Binder variants against integration host factor subunit alpha

The target is integration host factor subunit alpha from Spirochaetota, one half of a bacterial protein that bends DNA. The binder is an 80-residue minibinder.

Target sequence: MEGGTMAEGVNKKDLINLISDKMKQLEPDVKMTKKSIETVLEATIKAMTETLQQGKKIAFIGFGSFVVKQRKATVKTNPKHKEKKIQVPAKNIVKFKPSDKLNDSLN
Starting design: MEEEIVEIIKEMLEEFSENEPRTSKEARELLRRLIKHVRERLRGRSEKEQEELIAKVKGSNLILFMMMQAAEGEEEEEEE

This is the structural model for those sequences.
Amino acid sequence: MEGGTMAEGVNKKDLINLISDKMKQLEPDVKMTKKSIETVLEATIKAMTETLQQGKKIAFIGFGSFVVKQRKATVKTNPKHKEKKIQVPAKNIVKFKPSDKLNDSLN
Amino acid sequence: MEEEIVEIIKEMLEEFSENEPRTSKEARELLRRLIKHVRERLRGRSEKEQEELIAKVKGSNLILFMMMQAAEGEEEEEEE
Repeated sequence: MEGGTMAEGVNKKDLINLISDKMKQLEPDVKMTKKSIETVLEATIKAMTETLQQGKKIAFIGFGSFVVKQRKATVKTNPKHKEKKIQVPAKNIVKFKPSDKLNDSLN
Repeated sequence: MEEEIVEIIKEMLEEFSENEPRTSKEARELLRRLIKHVRERLRGRSEKEQEELIAKVKGSNLILFMMMQAAEGEEEEEEE
């Protein structure tokens, strides 16, 4: 049985709960409500989105990086009409590159 | 205030990307420099507004850094 079967995902609410638990474990004197954690998480996602829209890399040491890659435009030439080039437009995509530490932690 | 937090987080992400801190100490040093720049940007606001925004920035940085270290830092911190 491959590991891809029936694994339960973590939604935003679950992630907020996990962050809250981790904060209590690591910084018990810092009190943030789940509502405040939600606000920070939403602002973080928005900031990451806007940063990537500018083509900038986001690096999280020990976790990985988000990079914008351009899937390059492809030019196909019509052999009968060389001045007619068929443009397949470039498309920007985001790739996540996990760190070695993250990958190693799975094993 | 939400918009300002988003912009400051974007600057933090840029600093992490450019400097690539490898330890919590390096990340905290980048945070200290970021906080200094945030205070300079907020000059002209009330001290209460500055303190509230800085506390949220510190909270944001702490949460983000802890999330990164969850994949890594426990291996290095176990020996303490």

Everything here, structures and binding effects alike, is predicted; nothing has been measured.

The target site combines helices, strands and loops. One helix offers a small, mostly nonpolar face with Ala43 and Ala47, flanked by Lys46 and Glu50. Nearby lie Ile58, Ala59 and Phe60, and another helix contributes Ile19, Lys22, Met23 and Leu26, with Glu27 just beyond. The binder has three helices, called helix 1 to helix 3 below, and a glutamate-rich tail. The starting design has no settled modelled pose, so its contacts cannot be read. Each variant is compared with the best design so far.

1. The first variant carries Val6His on helix 1 and Leu62Lys on helix 3. It ranks worse by the model, and the starting design stays. Both mutations swap a nonpolar side chain for a more polar one, but neither design settles into a clear pose, so the contacts cannot explain the result.

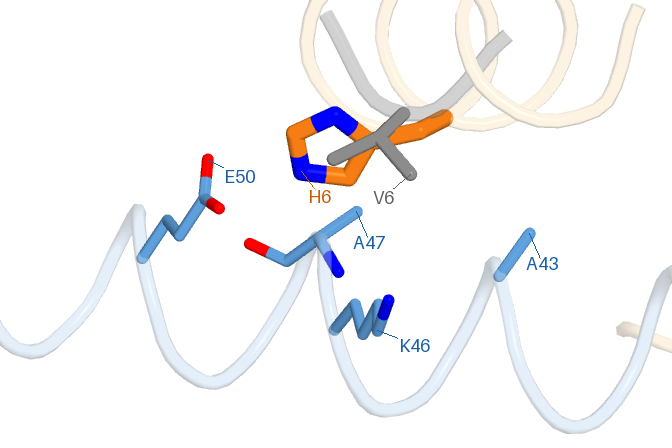
Val6His, with target residues Ala43, Lys46, Ala47 and Glu50; the old side chain is gray, the new one orange and the target's residues blue. Here and below, any dashes link polar atoms that lie close in one sampled model; some don't hold up in repeat predictions, and the text doesn't count them.

2. This variant combines Glu14Lys on helix 1, Leu62Phe on helix 3 and Ala71Val in the loop after it. It is less likely to bind, by the model, and is not kept. Glu14Lys reverses a charge, while the other two mutations enlarge nonpolar side chains. With no dependable pose before or after, the cause stays open.

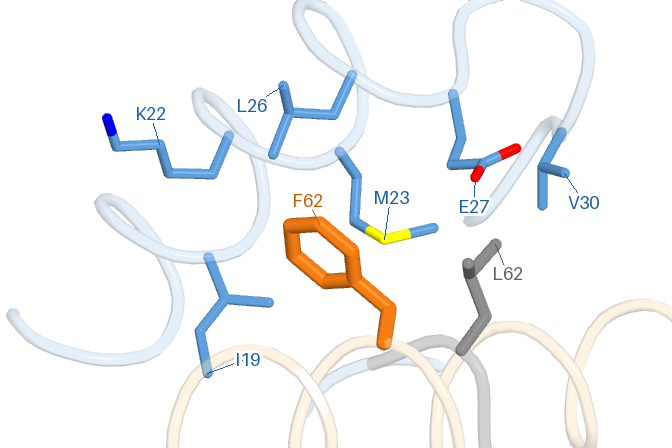
Leu62Phe, with target residues Ile19, Lys22, Met23, Leu26, Glu27 and Val30.

3. Leu62Phe returns, now beside Ile63Pro, both on helix 3. The pair is predicted to diminish binding, and the starting design stays. Proline generally disrupts the middle of a helix, which may contribute, although there are still no reliable contacts to compare.

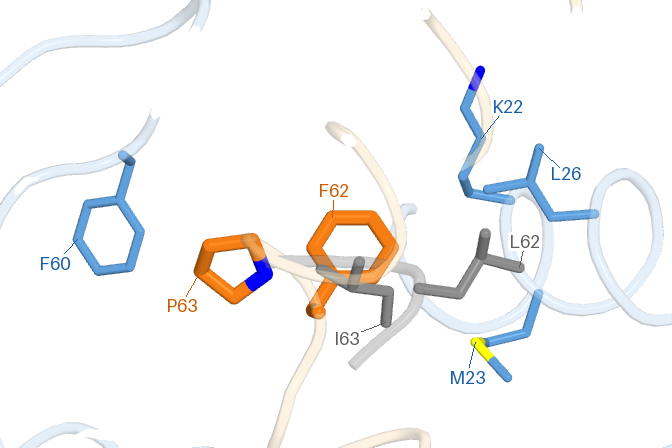
Leu62Phe and Ile63Pro, with target residues Lys22, Met23, Leu26 and Phe60; the old binder is laid onto the new pose.

4. Ser17Thr on helix 1 joins Leu64Phe on helix 3. This variant ranks better by the model and becomes the best design so far. A clear pose now appears: the Thr17 side chain hydrogen-bonds to the backbone of the target's Ala59 and touches that residue, while Phe64 rests against Thr44 and Phe60. Both new side chains are larger, which may add contact, but the two mutations are not separated.

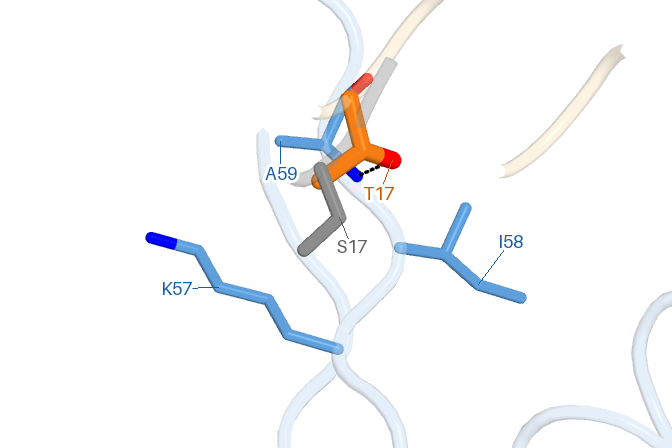
Ser17Thr, with target residues Lys57, Ile58 and Ala59.

5. Here Ile9Met on helix 1 comes with Lys56Thr and Ala70Ser on helix 3. Binding is predicted to be far weaker, and the variant is dropped. Before the change, Ile9 sits against the target's Ala43, Thr44 and Ala47, the binder's Lys56 against Val40, and Ala70 against Lys101. Afterwards the pose is no longer clear, and nothing shows which mutation is responsible.

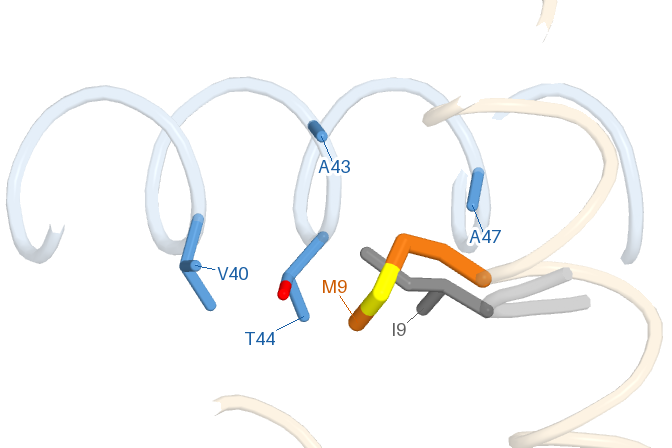
Ile9Met, with target residues Val40, Ala43, Thr44 and Ala47.

6. Lys10His and Phe16Val both fall on helix 1. The variant ranks far worse by the model, so the best design is unchanged. Lys10 had formed a salt bridge with the target's Glu50 and lain along Ala47, while Phe16 only grazed Ala59. The new pose is unclear. Histidine is mostly uncharged at neutral pH, so a weaker pairing with Glu50 may be part of the cause.

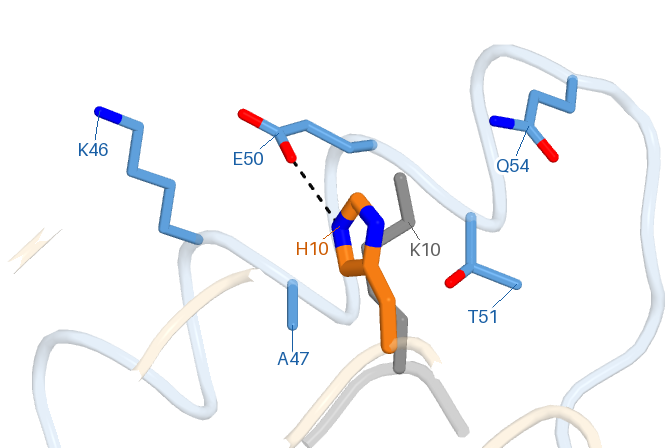
Lys10His, with target residues Lys46, Ala47, Glu50, Thr51 and Gln54.

7. Val6Ile and Lys10Arg on helix 1 are combined with Lys56Asp on helix 3. The model makes this variant far less likely to bind, and it is not carried forward. Val6 had touched Ala43, Lys46 and Ala47; Lys10 had paired with Glu50; the binder's Lys56 had covered Val40. No clear pose remains. Ile and Arg preserve the character of what they replace, so the charge reversal at 56 is a suspect, though an untested one.

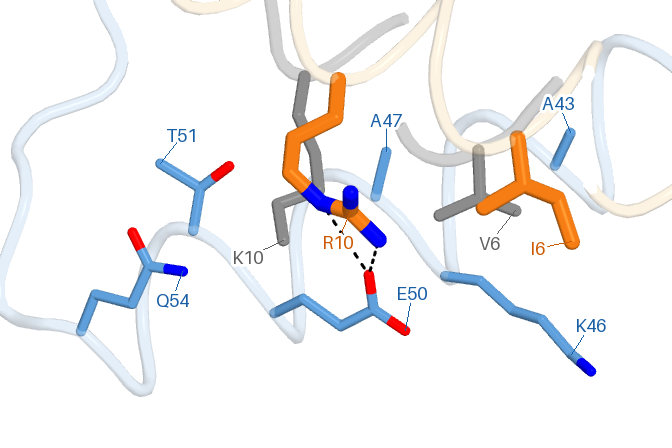
Val6Ile and Lys10Arg, with target residues Ala43, Lys46, Ala47, Glu50, Thr51 and Gln54.

8. Leu13Ile on helix 1, Glu20Gln in the following loop and Phe64Met on helix 3 arrive together. They are predicted to boost binding by a large margin, and the variant becomes the best design so far. Ile13 keeps Ala47, Met48 and Ile58 but gives up Phe60; Gln20 still meets Ile61; Met64 keeps Phe60 and leaves Thr44. The binder's Phe16 now reaches Phe60 too. The slimmer Met64 may make room for it, but no single mutation can claim the gain.

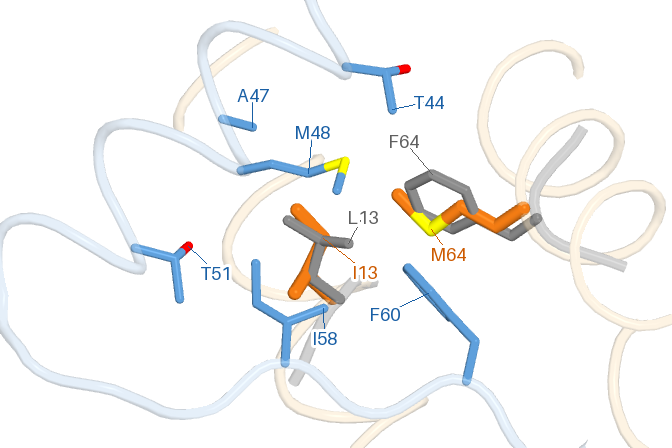
Leu13Ile and Phe64Met, with target residues Thr44, Ala47, Met48, Thr51, Ile58 and Phe60.

9. Ala71Met and Glu74Arg both lie in the loop after helix 3. The variant ranks about level with the best design so far, which stays. Ala71 had only grazed Lys101, whereas Met71 rests on Gly62, Phe63 and Leu102. Residue 74 has no lasting contact in either form. The added contact at 71 brings no clear predicted benefit, and the contacts do not say why.

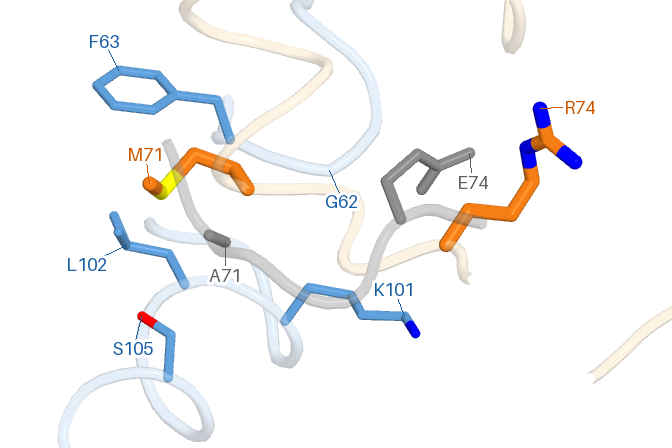
Ala71Met and Glu74Arg, with target residues Gly62, Phe63, Lys101, Leu102 and Ser105.

10. Lys56Val and Met67Trp both change helix 3. Predicted binding drops sharply, and the variant is set aside. Val56 still covers the target's Val40, but Trp67 loses the contacts Met67 made with Phe60 and Phe63. The hydrogen bond from the binder's Ser60 to Thr44 also disappears. Tryptophan's bulk may be hard to fit here, although Lys56Val could contribute as well.

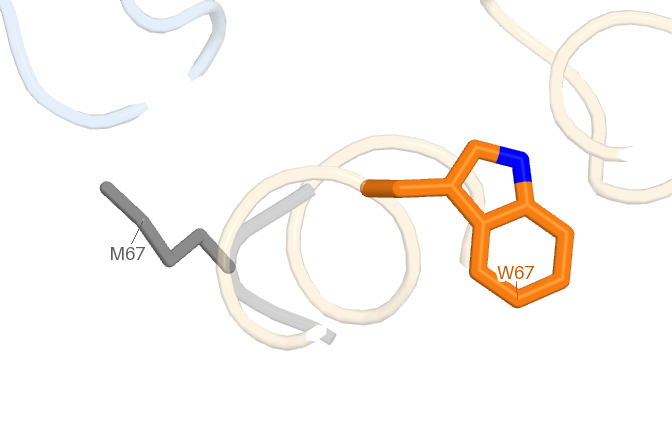
Met67Trp, with the old binder laid onto the new pose; no target residue is close enough to be drawn.

11. Phe16Met on helix 1 is paired with Lys56Tyr on helix 3. By the model, the variant is far less likely to bind, and the best design stays. Tyr56 keeps Val40 and adds Ser36 and Thr39. Met16, however, gives up Phe60 and only skims Ala59, and the binder's Ile63 loses Met23. The lost nonpolar contacts may outweigh those gained at 56.

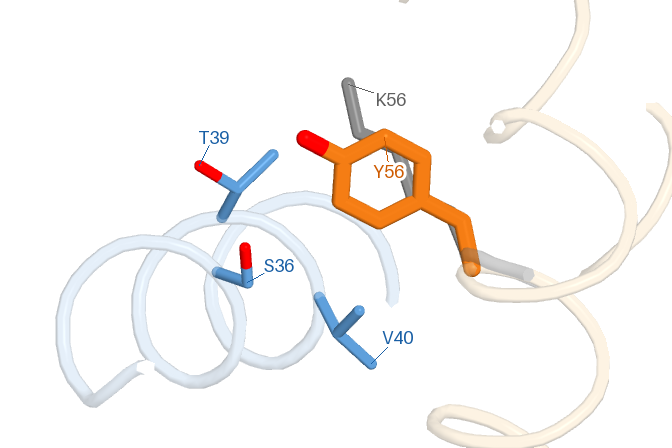
Lys56Tyr, with target residues Ser36, Thr39 and Val40.

12. This variant has Lys10Trp on helix 1 with Met64Ser and Met66Leu on helix 3. It ranks far worse by the model and is not kept. Lys10 had paired with Glu50, Met64 had covered Phe60, and Met66 had touched Ile19, Lys22, Met23 and Leu26. The pose becomes unclear. Trp10 has no charge to offer Glu50, which may matter, but the three mutations cannot be told apart.

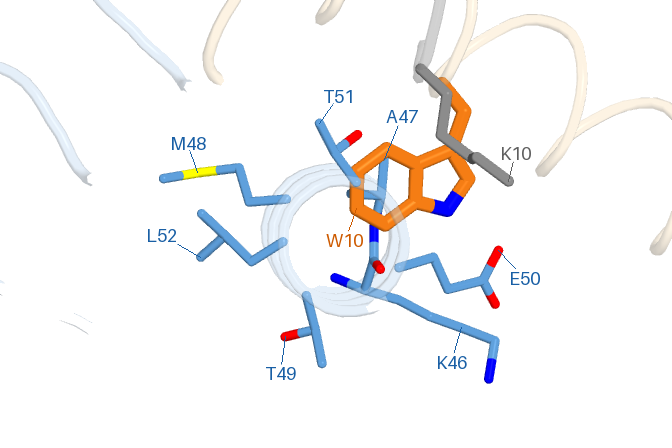
Lys10Trp, with target residues Lys46, Ala47, Met48, Thr49, Glu50, Thr51 and Leu52; the variant is laid onto the earlier design's pose.

13. Glu2Tyr, at the start of helix 1, comes with Glu79Asp in the tail. The variant is predicted to boost binding and becomes the best design so far. Glu2 had no lasting contact; Tyr2 rests on Thr39, Ala43 and Lys46, and its side chain hydrogen-bonds to the backbone of Ala43. Residue 79 touches nothing before or after, so the gain probably comes from Tyr2, whose aromatic ring adds contact, though it is not tested alone.

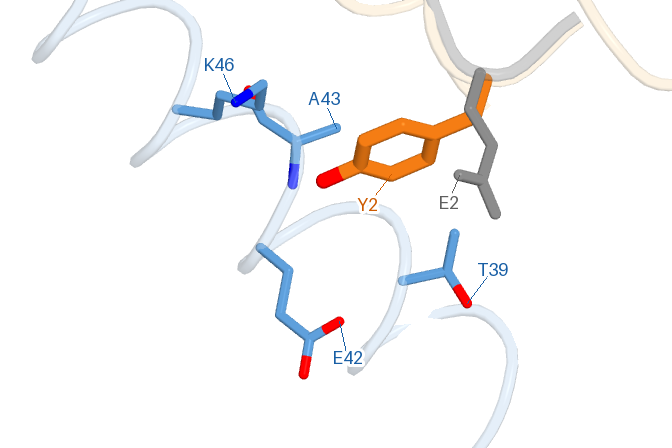
Glu2Tyr, with target residues Thr39, Glu42, Ala43 and Lys46.

14. Phe16Leu on helix 1, Leu62Val on helix 3 and Ala71Gly in the loop are made together. The variant ranks better by the model and is now the best design so far. Leu16 keeps Phe60. Val62 trades Glu27 for Lys22 and Leu26 while holding Met23, and Gly71 makes only light contacts. Elsewhere, the binder's Arg28 gains a hydrogen bond to the backbone of Leu26, and its Lys58 now lies against Glu27. Some contacts from Arg22, Ile63 and Met66 are lost. The smaller Val62 may allow this rearrangement, but the mutations are not separated.

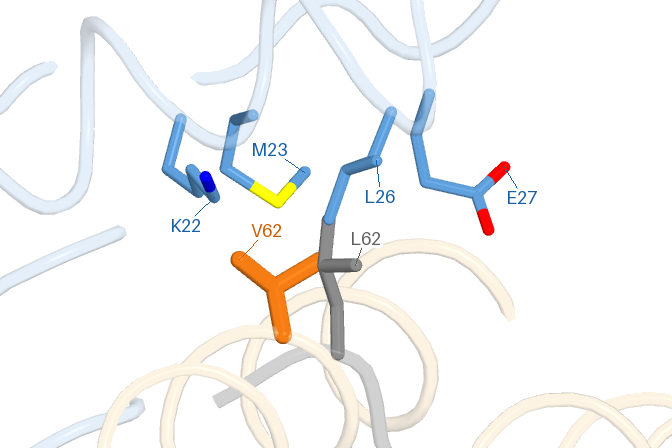
Leu62Val, with target residues Lys22, Met23, Leu26 and Glu27.

15. Ile13Leu on helix 1 accompanies Lys58His on helix 3. Predicted binding is essentially unchanged, and the earlier design stays. Leu13 keeps its neighbours and adds Phe60. His58 loses the salt bridge Lys58 made with Glu27, but the binder's Arg32 now forms one. Thr17 shifts its hydrogen bond to the backbone of the target's Lys57 and loses its packing there. The new charge pairing may offset the lost one.

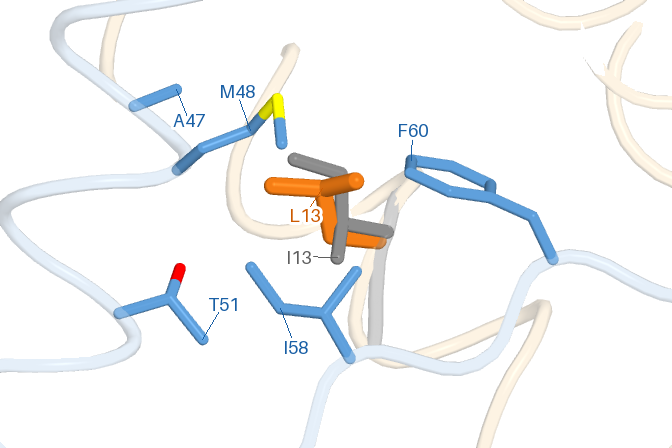
Ile13Leu, with target residues Ala47, Met48, Thr51, Ile58 and Phe60.

16. Ile9Thr on helix 1 is joined by Met67Tyr on helix 3. The variant ranks worse by the model and is not adopted. Thr9 keeps Thr44 and Ala47 but loses Ala43; Tyr67 keeps Phe63 but loses Phe60. Tyr2 gains Glu42 and gives up Lys46, while Ile5 picks up Ala43. Both mutations put a polar group where a nonpolar side chain had been, which may cost more than the new contacts return.

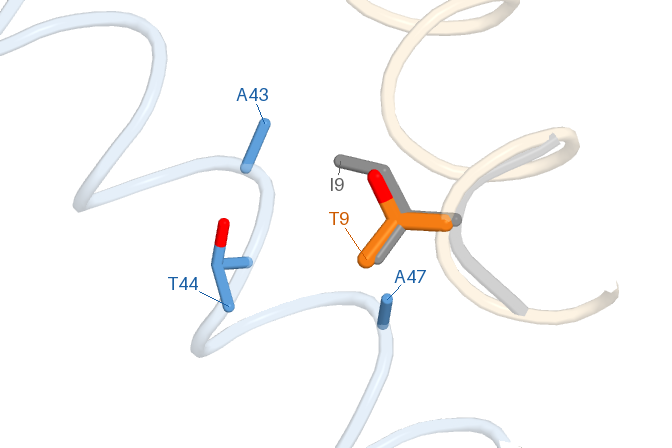
Ile9Thr, with target residues Ala43, Thr44 and Ala47.

The overall best is the variant with Phe16Leu, Leu62Val and Ala71Gly, built on the earlier accepted mutations. It is predicted to bind far better than the starting design.

Final design: MYEEIVEIIKEMIEELTENQPRTSKEARELLRRLIKHVRERLRGRSEKEQEELIAKVKGSNVIMFMMMQAGEGEEEEEDE

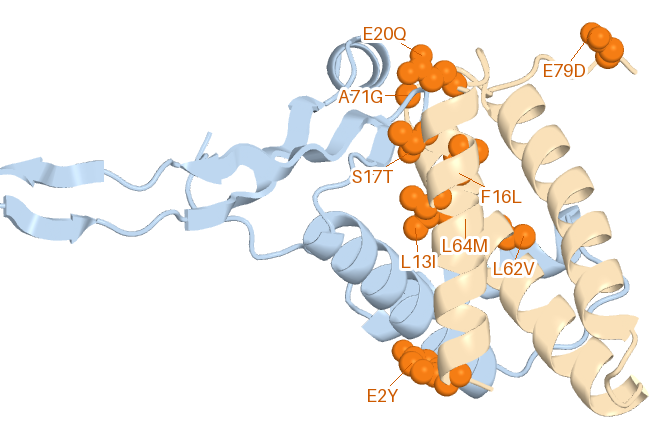
The whole final complex, with the target pale blue, the binder pale orange, and the side chains that differ from the start shown as orange spheres.

What this target wants from a binder

The predictions favor a helix 1 that lays small or medium nonpolar side chains along Ala43 and Ala47. Val6 and Ile9 fill this role, and every variant that changes either ranks lower, always with other mutations present. Position 13 accepts Ile or Leu. Tyr2 appears to extend this face, and Thr17 can hydrogen-bond to the target's backbone.

Lys10 is best kept: it pairs with Glu50, and the variants with His, Arg or Trp there all rank far worse, though never as single mutations. The same caution covers the binder's Lys56, where Thr, Asp, Val and Tyr each appear in variants that fall far behind.

Around Phe60, the predictions favor nonpolar side chains that keep contact. Leu16, Met64 and Met67 do so in the final design; Trp or Tyr at 67 and Ser at 64 occur only in lower-ranked variants. Near Met23 and Leu26, Val62 suits the final pose, while Lys58 offers a positive charge to Glu27, a role Arg32 may be able to share.

The loop at 71 matters less clearly, since more contact there brings no clear predicted gain. The main things to avoid are breaking helix 3 with proline, putting polar groups into the nonpolar patches, and judging a mutation only by how many new contacts it makes.